# Designing a minibinder for a Gordonia NIPSNAP protein

The target is a NIPSNAP domain-containing protein from Gordonia.

Target sequence: MAKASWHRQVDTCRGFEVDAGLAGVIEACWDRGWTTRYSCQGGAMWGTPGPRLAYIMFADRESLTSFIDVVTQRLSRDVLAVDEACEAVVRFEPSLIPEIERVLSHPG

Starting binder: QQPHYSGEPILRVVMILKKAKSKKEAKKKTNKVIKEIENMKADDKEDKRNKKKEIKVIKEMLKEYLKRN

Here is the predicted structure of the unmutated complex.
Amino acid sequence: MAKASWHRQVDTCRGFEVDAGLAGVIEACWDRGWTTRYSCQGGAMWGTPGPRLAYIMFADRESLTSFIDVVTQRLSRDVLAVDEACEAVVRFEPSLIPEIERVLSHPG
Amino acid sequence: QQPHYSGEPILRVVMILKKAKSKKEAKKKTNKVIKEIENMKADDKEDKRNKKKEIKVIKEMLKEYLKRN
Repeated sequence: MAKASWHRQVDTCRGFEVDAGLAGVIEACWDRGWTTRYSCQGGAMWGTPGPRLAYIMFADRESLTSFIDVVTQRLSRDVLAVDEACEAVVRFEPSLIPEIERVLSHPG
Repeated sequence: QQPHYSGEPILRVVMILKKAKSKKEAKKKTNKVIKEIENMKADDKEDKRNKKKEIKVIKEMLKEYLKRN
């Protein structure tokens, strides 16, 4: 049987737990008025069943579109994998999380 | 390759429920994901807690789908 390891959870300002590595990004999204439903910081630890890419599922397309617009002011659009047809989900390499957080945390 | 499943189980269940053609299919496929998670070994207190939480979330997702459809 493969040994599994789940990501460390942290409390957020809204009382939901999120993956510690993604909490800054998620809270920045909420500060901007974007509603999220699910997320994972990604990254495989040995024996973990999680996805390699980080993901955020937004509650609506407007939040997804706004996220893309803001992040791509500083980062290439190519770093975001998006399936807009179905689920308002964006995926990206976990190594980009600090940079995405920085972009989202600045006013302009 | 990642062992045993191809992504975040919650996202996998989202896709199952969106694509399902019937309540029977949705229940069968979602319960399979739950069983896969139940079969994973969680060694410490934090992993055991997070495993339980993940299963609970997925069960609630299925329950809500069945009520709606």

Nothing here is measured in a lab: every structure and outcome is a computed prediction.

## Around the target's W6, Y38 and Y55

Does the I10->S + D47->F mutant outperform the starting design at binding?

No, it is predicted to underperform. At the start, I10 in the binder's first helix rests against target Y38, while D47 in its third helix touches target W6 and hydrogen bonds to that residue's backbone. Serine offers less hydrophobic surface, and a phenylalanine side chain cannot make that bond. Either could matter, but the mutant cannot be placed reliably on the target. The starting design stays.

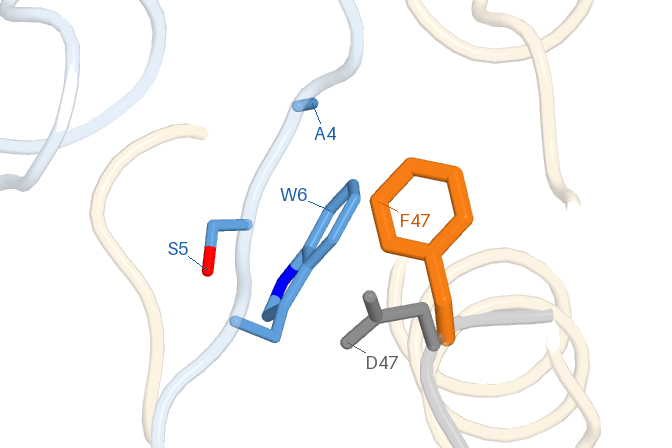
D47->F beside target A4, S5 and W6, with the old side chain in gray, the new one in orange and the target's residues in blue. In every panel, a dashed line is a polar contact in that particular model; the text counts only contacts that most of the models share.

Can you tell me whether L11->A + K51->A damages the interface?

Yes, predicted binding suffers badly, and both replacements are dropped. Binder L11, in the first helix, lies against target Y55, and binder K51, in the third, against target W6. Alanine probably leaves these aromatic rings less covered, though the mutant's placement is too uncertain to show it, and the two effects cannot be separated.

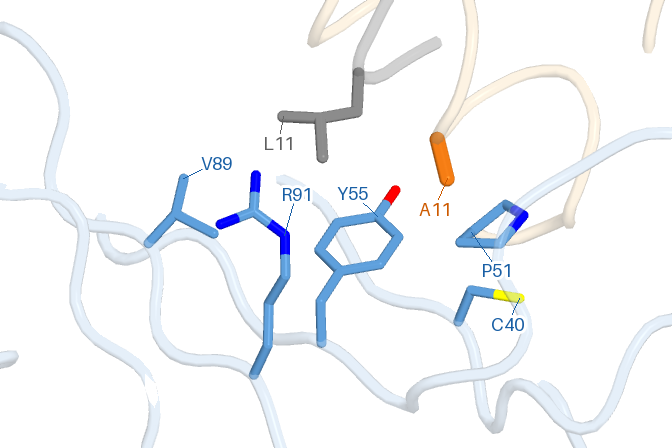
L11->A among target Y55, V89 and R91.

What would you expect if I10->L were applied to the binder?

Expect much stronger binding, according to the prediction. Leucine meets target Y38 just as isoleucine does, but branches farther from the backbone, which may let the first helix sit more comfortably. The binder's N-terminal loop also gains contacts: its Q1 reaches target R14, and its S6 touches target V18 and hydrogen bonds to target S39. This becomes the best design so far.

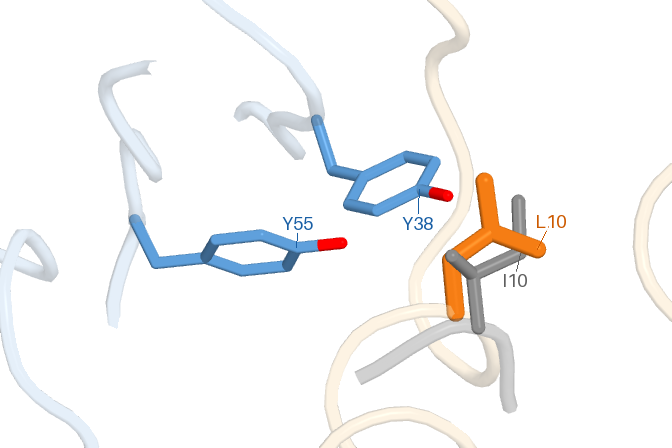
I10->L next to target Y38 and Y55.

## The binder's loops and the neighboring helices

Should I prioritize K41->E when choosing which binders to make?

There is no particular reason to, as predicted binding is about unchanged. Binder position 41, in the loop after the second helix, pairs its backbone with that of target A4. Glutamate keeps this bond while trading contact with target M1 for target K3. A grip made through the backbone may explain why the charge reversal matters so little. The best design so far keeps K41.

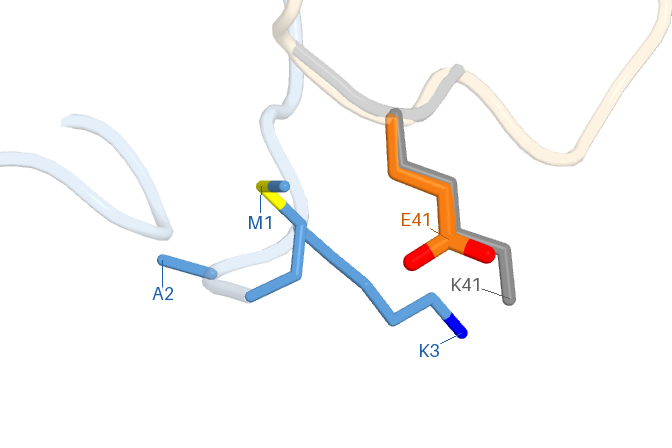
K41->E alongside target M1, A2 and K3.

Does the S6->A mutant outperform the best design so far?

No, it is predicted to underperform by a wide margin. S6, in the binder's N-terminal loop, touches target V18 and hydrogen bonds to target S39 and the backbone of target D19. Alanine lacks the hydroxyl and only grazes S39, and binder Q1 loses target R14. That small polar group appears to fasten the loop, and S6 stays.

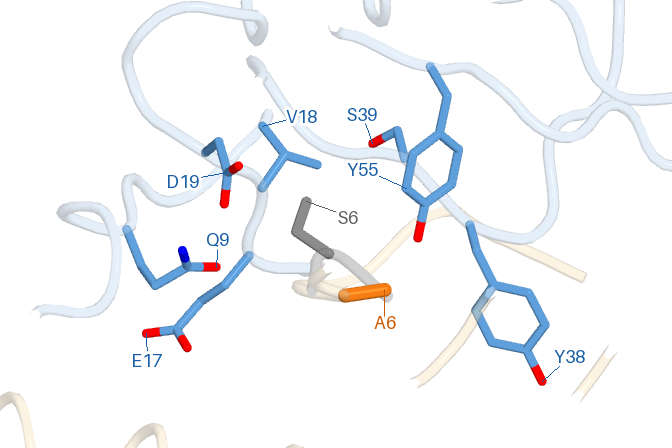
S6->A near target V18, D19 and S39.

Would H4->Q + N50->Q damage the interface?

Yes, computed binding suffers greatly. H4, in the same binder loop, nestles among target F16, I26, W30 and residues 36 to 39, hydrogen bonding to T36 and S39. Glutamine there holds no lasting contact, the binder shifts, and its Y5 loses a backbone bond to target R37. In the third helix, binder Q50 keeps target W6 and adds target Q9. The contacts make the lost histidine the likelier cause, without proving it. Neither replacement is kept.

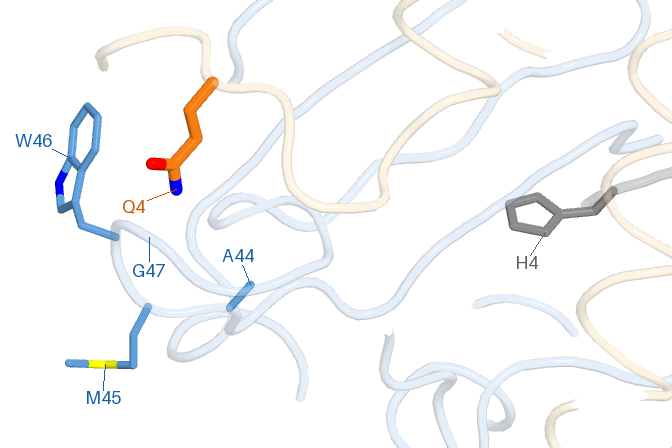
H4->Q with target A44, M45, W46 and G47, the old binder overlaid on the new pose.

What should I expect from K41->E + N50->V?

Expect stronger predicted binding. Binder V50 touches target W6 and Q9, whereas asparagine touches only W6, and binder E41 makes backbone bonds to both target A2 and A4. Since K41->E alone changes little in the same design, the gain probably depends on valine, by itself or together with glutamate. A compact hydrophobic side chain is a plausible partner for tryptophan. Both replacements enter the best design so far.

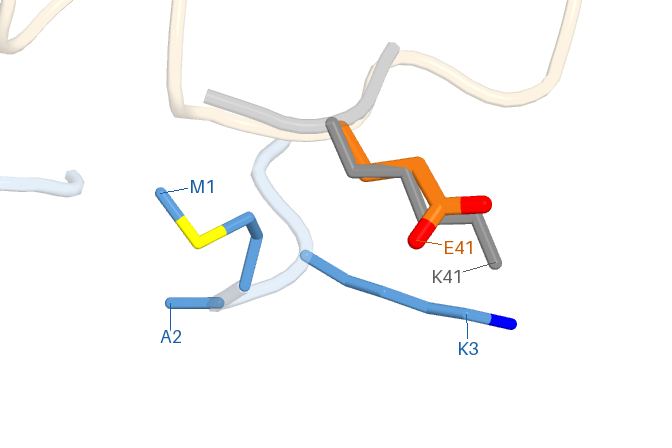
K41->E by target M1, A2 and K3.

Does R12->K + E46->Q + D47->E + R49->E deserve priority?

No, predicted binding falls, so it is set aside. In the binder's third helix, R49 forms a salt bridge with target E17, which the like-charged E49 cannot. Binder E47 gains a salt bridge to target K3 but gives up the bond to the backbone of target W6, and binder E41 loses its backbone bond to target A4. Binder positions 12 and 46 hardly engage the target either way. The lost polar links may together outweigh the new one.

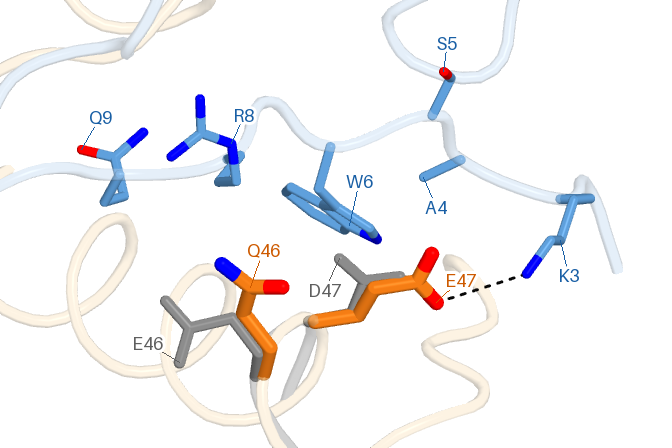
D47->E and E46->Q near target K3, W6, R8 and Q9.

Does Q2->L + P9->Q + M40->V outperform the best design so far?

Yes, it is predicted to, and all three replacements carry forward. Each keeps its partners: binder L2 lies against target T35 and R37, binder Q9 in the first helix against target W46, and binder V40 in the middle loop against target A4, W6 and W46. Elsewhere, binder K18 and D47 pick up target E87 and S5, respectively. The fit may be subtly better, but the contacts do not single out a cause.

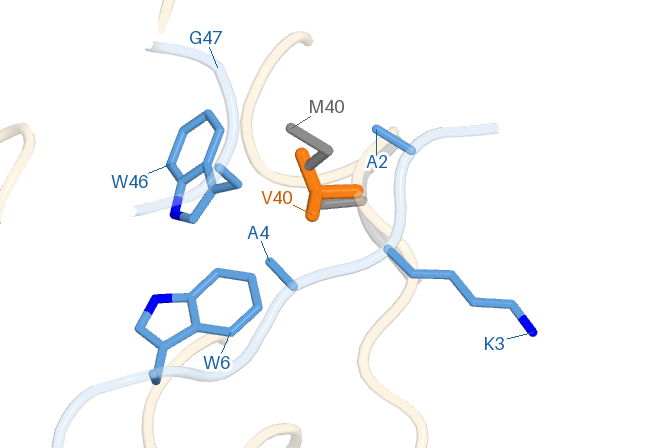
M40->V among target A4, W6 and W46.

Can you tell me whether E8->R + E36->H harms the interface?

Predicted binding holds at about the same level. In the binder's N-terminal loop, R8 gives up the glutamate's salt bridge with target R52 and instead hydrogen bonds to target H7 and the backbone of target S5. Binder H36, in the second helix, reaches target P49, while binder Q9 and V40 lose target W46. Gains and losses seem to cancel, and the mutant is not adopted.

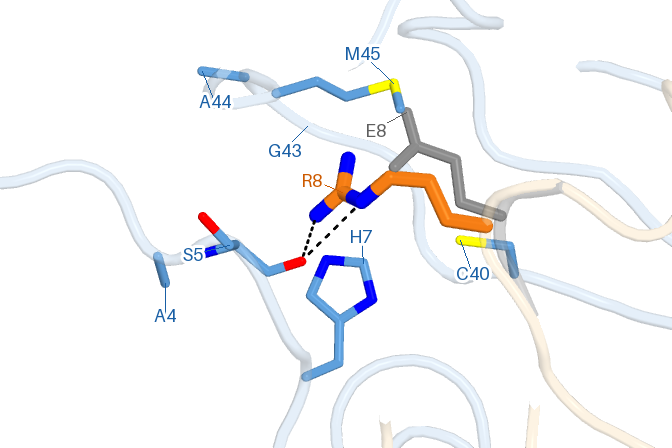
E8->R with target S5, H7, C40 and M45.

What would you expect if the binder carried H4->N?

Weaker binding is the prediction. Asparagine still touches target W30 and hydrogen bonds to target T36, but loses target F16, I26, R37 and Y38 and the bond to S39. Binder S6 also loses its bond to target S39. As glutamine also suggests, an amide seems unable to match a ring that both fills this pocket and bonds to two partners. H4 stays.

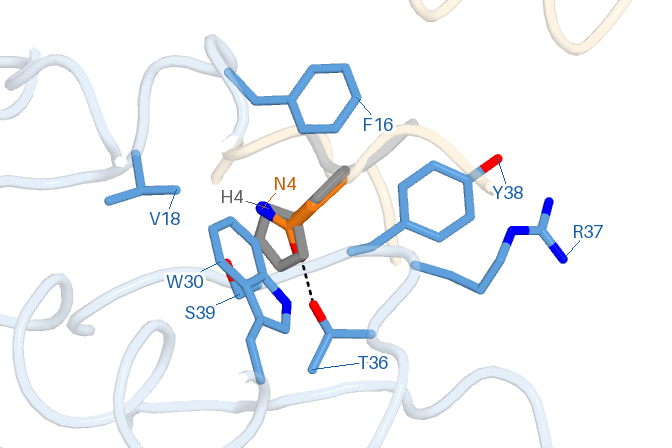
H4->N amid target F16, W30, T36 and S39.

Should I prioritize E8->P + V14->A + D47->S + Y65->F?

Yes, predicted binding rises, making this the best design so far. Binder P8 exchanges the salt bridge with target R52 and contacts with target C40 and M45 for contact with target W6, and may stiffen the loop. In the first helix, binder A14 still meets target Y38 and M57. In the third, binder S47 keeps the bond to the backbone of target W6 without aspartate's salt bridge to target R8, and position 65 stays clear of the target. Binder I37 also gains target W6. Better enclosure of that tryptophan may offset the lost salt bridges, though no single replacement can be credited.

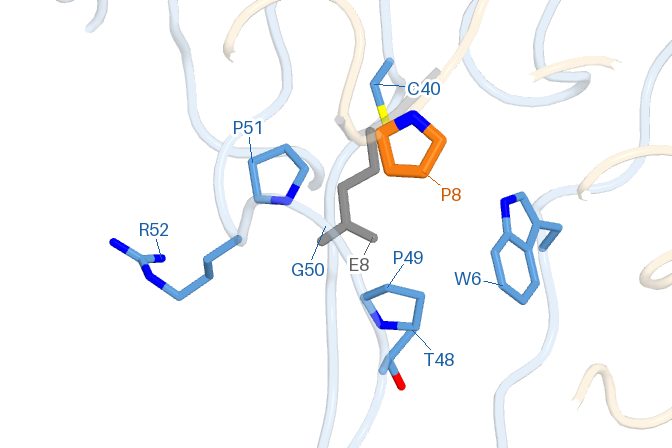
E8->P near target W6, C40 and R52.

## The target's strands and N-terminal segment

Does Y5->N + S6->I + G7->Y outperform the best design so far?

No, it underperforms severely in the prediction and is discarded. Binder Y5 and G7 pair their backbones with the target strand carrying R37 and S39, while binder S6 bonds to target D19 and S39. In the mutant, binder N5 and I6 have no stable partners, Y7 lies against target W6, and H4 loses target I26 and W30. The loop appears to come unseated. Losing the serine hydroxyl could contribute, as with S6->A.

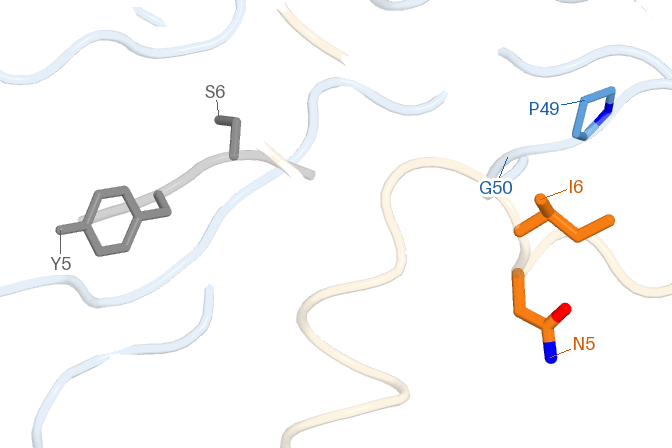
S6->I and Y5->N with target P49 and G50, the old binder overlaid on the new pose.

Is the interface damaged by K18->Y + N39->W + K53->L?

No, modelled binding roughly holds, though the mutant is not carried forward. Binder K18, in the first helix, only brushes target E87, and tyrosine there settles against target A85. Binder position 39, in the second helix, remains at the fringe near target A2. In the third helix, L53 forfeits lysine's salt bridge with target E17, so that bridge is either dispensable or compensated here.

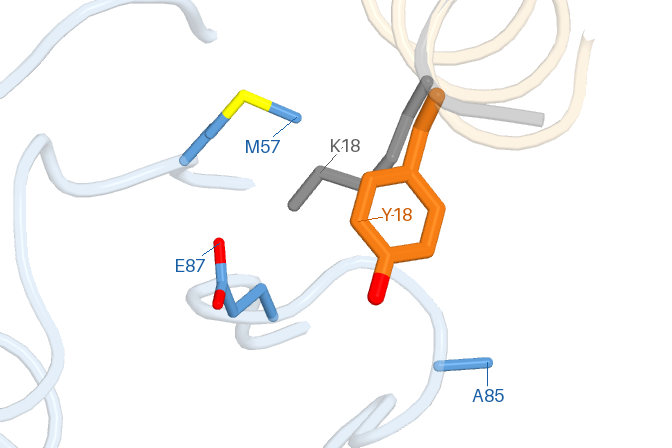
K18->Y beside target M57, A85 and E87.

What would you expect from S47->M + K51->I + E54->A?

Expect far weaker predicted binding. All three new side chains in the binder's third helix touch target W6, but the hydrogen bonds that S47 and E54 make to it are gone. Farther off, binder S6 loses its bond to target S39. Hydrophobic contact alone seems insufficient around this tryptophan, although the replacements are not tested separately. None is kept.

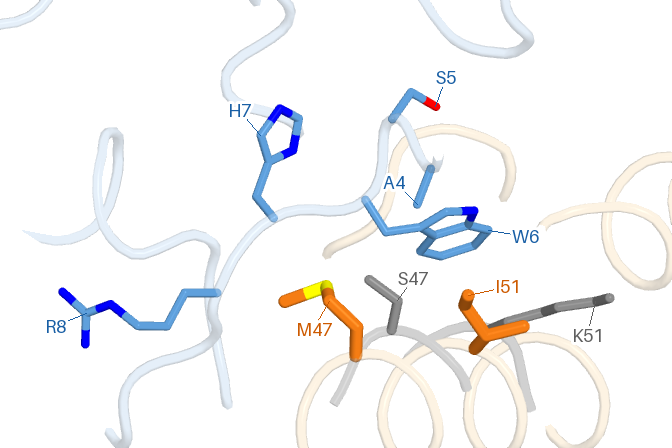
S47->M and K51->I around target W6, H7 and R8.

Is Y5->F + I37->K worth prioritizing?

No, predicted binding falls sharply, and the best design so far stands. Binder F5 preserves tyrosine's backbone bonds to target R37 and S39 and its contact with target Y38. In the second helix, binder I37 touches target W6 but lysine does not. Binder V40 also loses W6, and binder E41 its bond to target A2. A charge in this hydrophobic cluster is the more visible suspect, but the missing tyrosine hydroxyl cannot be ruled out.

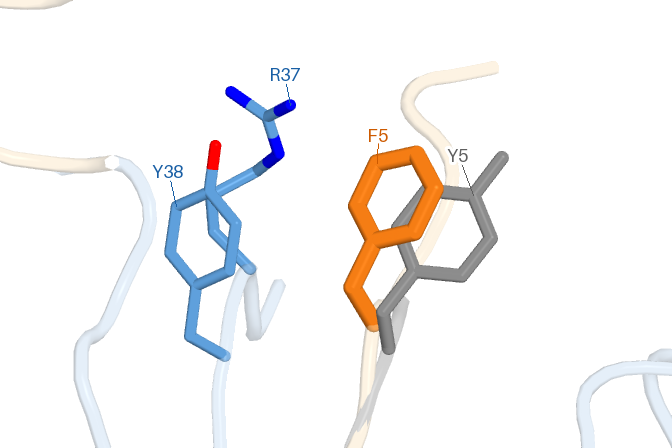
Y5->F against target R37 and Y38.

Does the L2->K + G7->Y mutant outperform the best design so far?

No, it is predicted to underperform and is dropped. Binder K2 still touches target R37 but brings like charges together. Binder Y7 keeps glycine's backbone bonds to target S39 and Y55 and adds a hydrogen bond to target E17, which loses its salt bridge with binder K53. The loop can evidently stay seated with tyrosine here, so the cost may come from repulsion, loop strain or both.

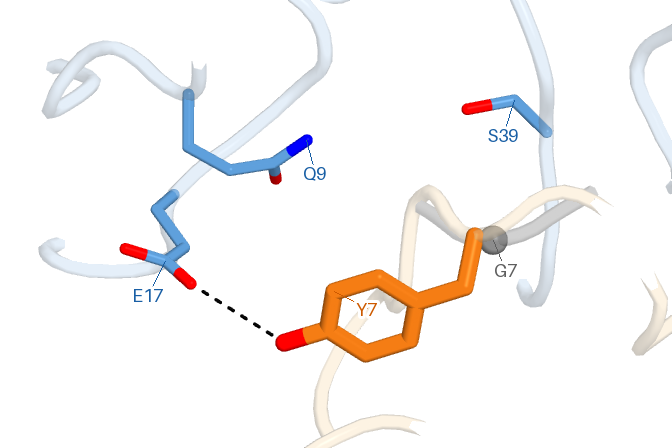
G7->Y near target Q9, E17 and S39.

Can you tell me whether Q1->M damages the interface?

It does not appear to, as predicted binding is about the same. At the binder's N-terminus, glutamine only skims target R14 and F16, whereas methionine rests on F16. A contact at a presumably mobile chain end may be worth little, and Q1 stays.

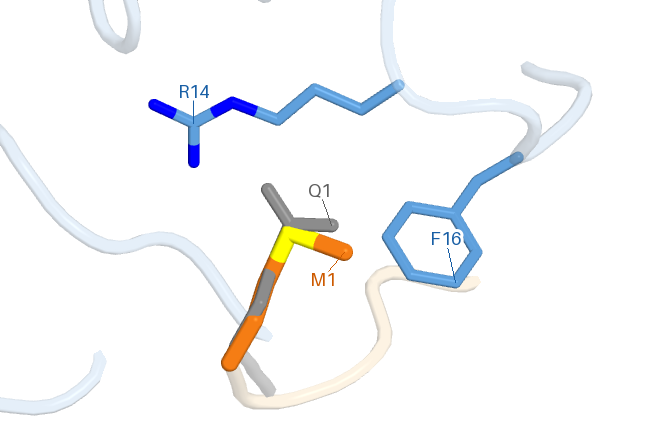
Q1->M beside target R14 and F16.

## The interface as a whole

Which design is best overall?

It carries Q2->L + E8->P + P9->Q + I10->L + V14->A + M40->V + K41->E + D47->S + N50->V + Y65->F. Its interface is confidently modelled, and it is predicted to bind far better than the starting design.

Final binder: QLPHYSGPQLLRVAMILKKAKSKKEAKKKTNKVIKEIENVEADDKESKRVKKKEIKVIKEMLKEFLKRN

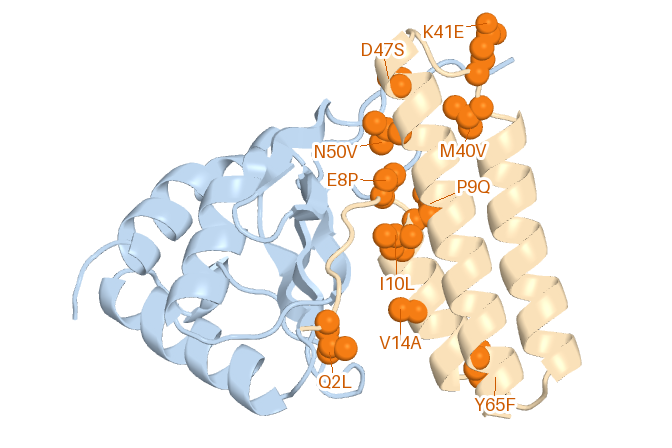
The whole final complex, with the target in pale blue, the binder in pale orange and the side chains that differ from the start as orange spheres.

What does this target want from a binder?

The predictions favor an N-terminal loop whose backbone pairs with target R37 and S39, anchored by histidine at binder position 4 and serine at 6. They strongly prefer leucine to isoleucine at binder position 10, against target Y38, and the best design retains L11 against target Y55.

Around target W6, they favor mixed chemistry: nonpolar contact from binder P8, I37, V40, V50 and the stem of K51, plus hydrogen bonds from binder S47 and E54. Binder E41 and D43 hold the target's N-terminal segment through backbone bonds, and binder R49 offers a positive charge to target E17. Most of this evidence comes from combined replacements, so individual preferences are less certain.

The predictions argue against replacing binder H4 with an amide or removing the S6 hydroxyl. More tentatively, they discourage shrinking binder L11 and K51, stripping the hydrogen bonds to target W6, charging binder position 37, and placing like charges beside target E17 or R37. Larger or more hydrophobic side chains at the fringe, at binder positions 1, 18 and 39, bring no evident predicted gain.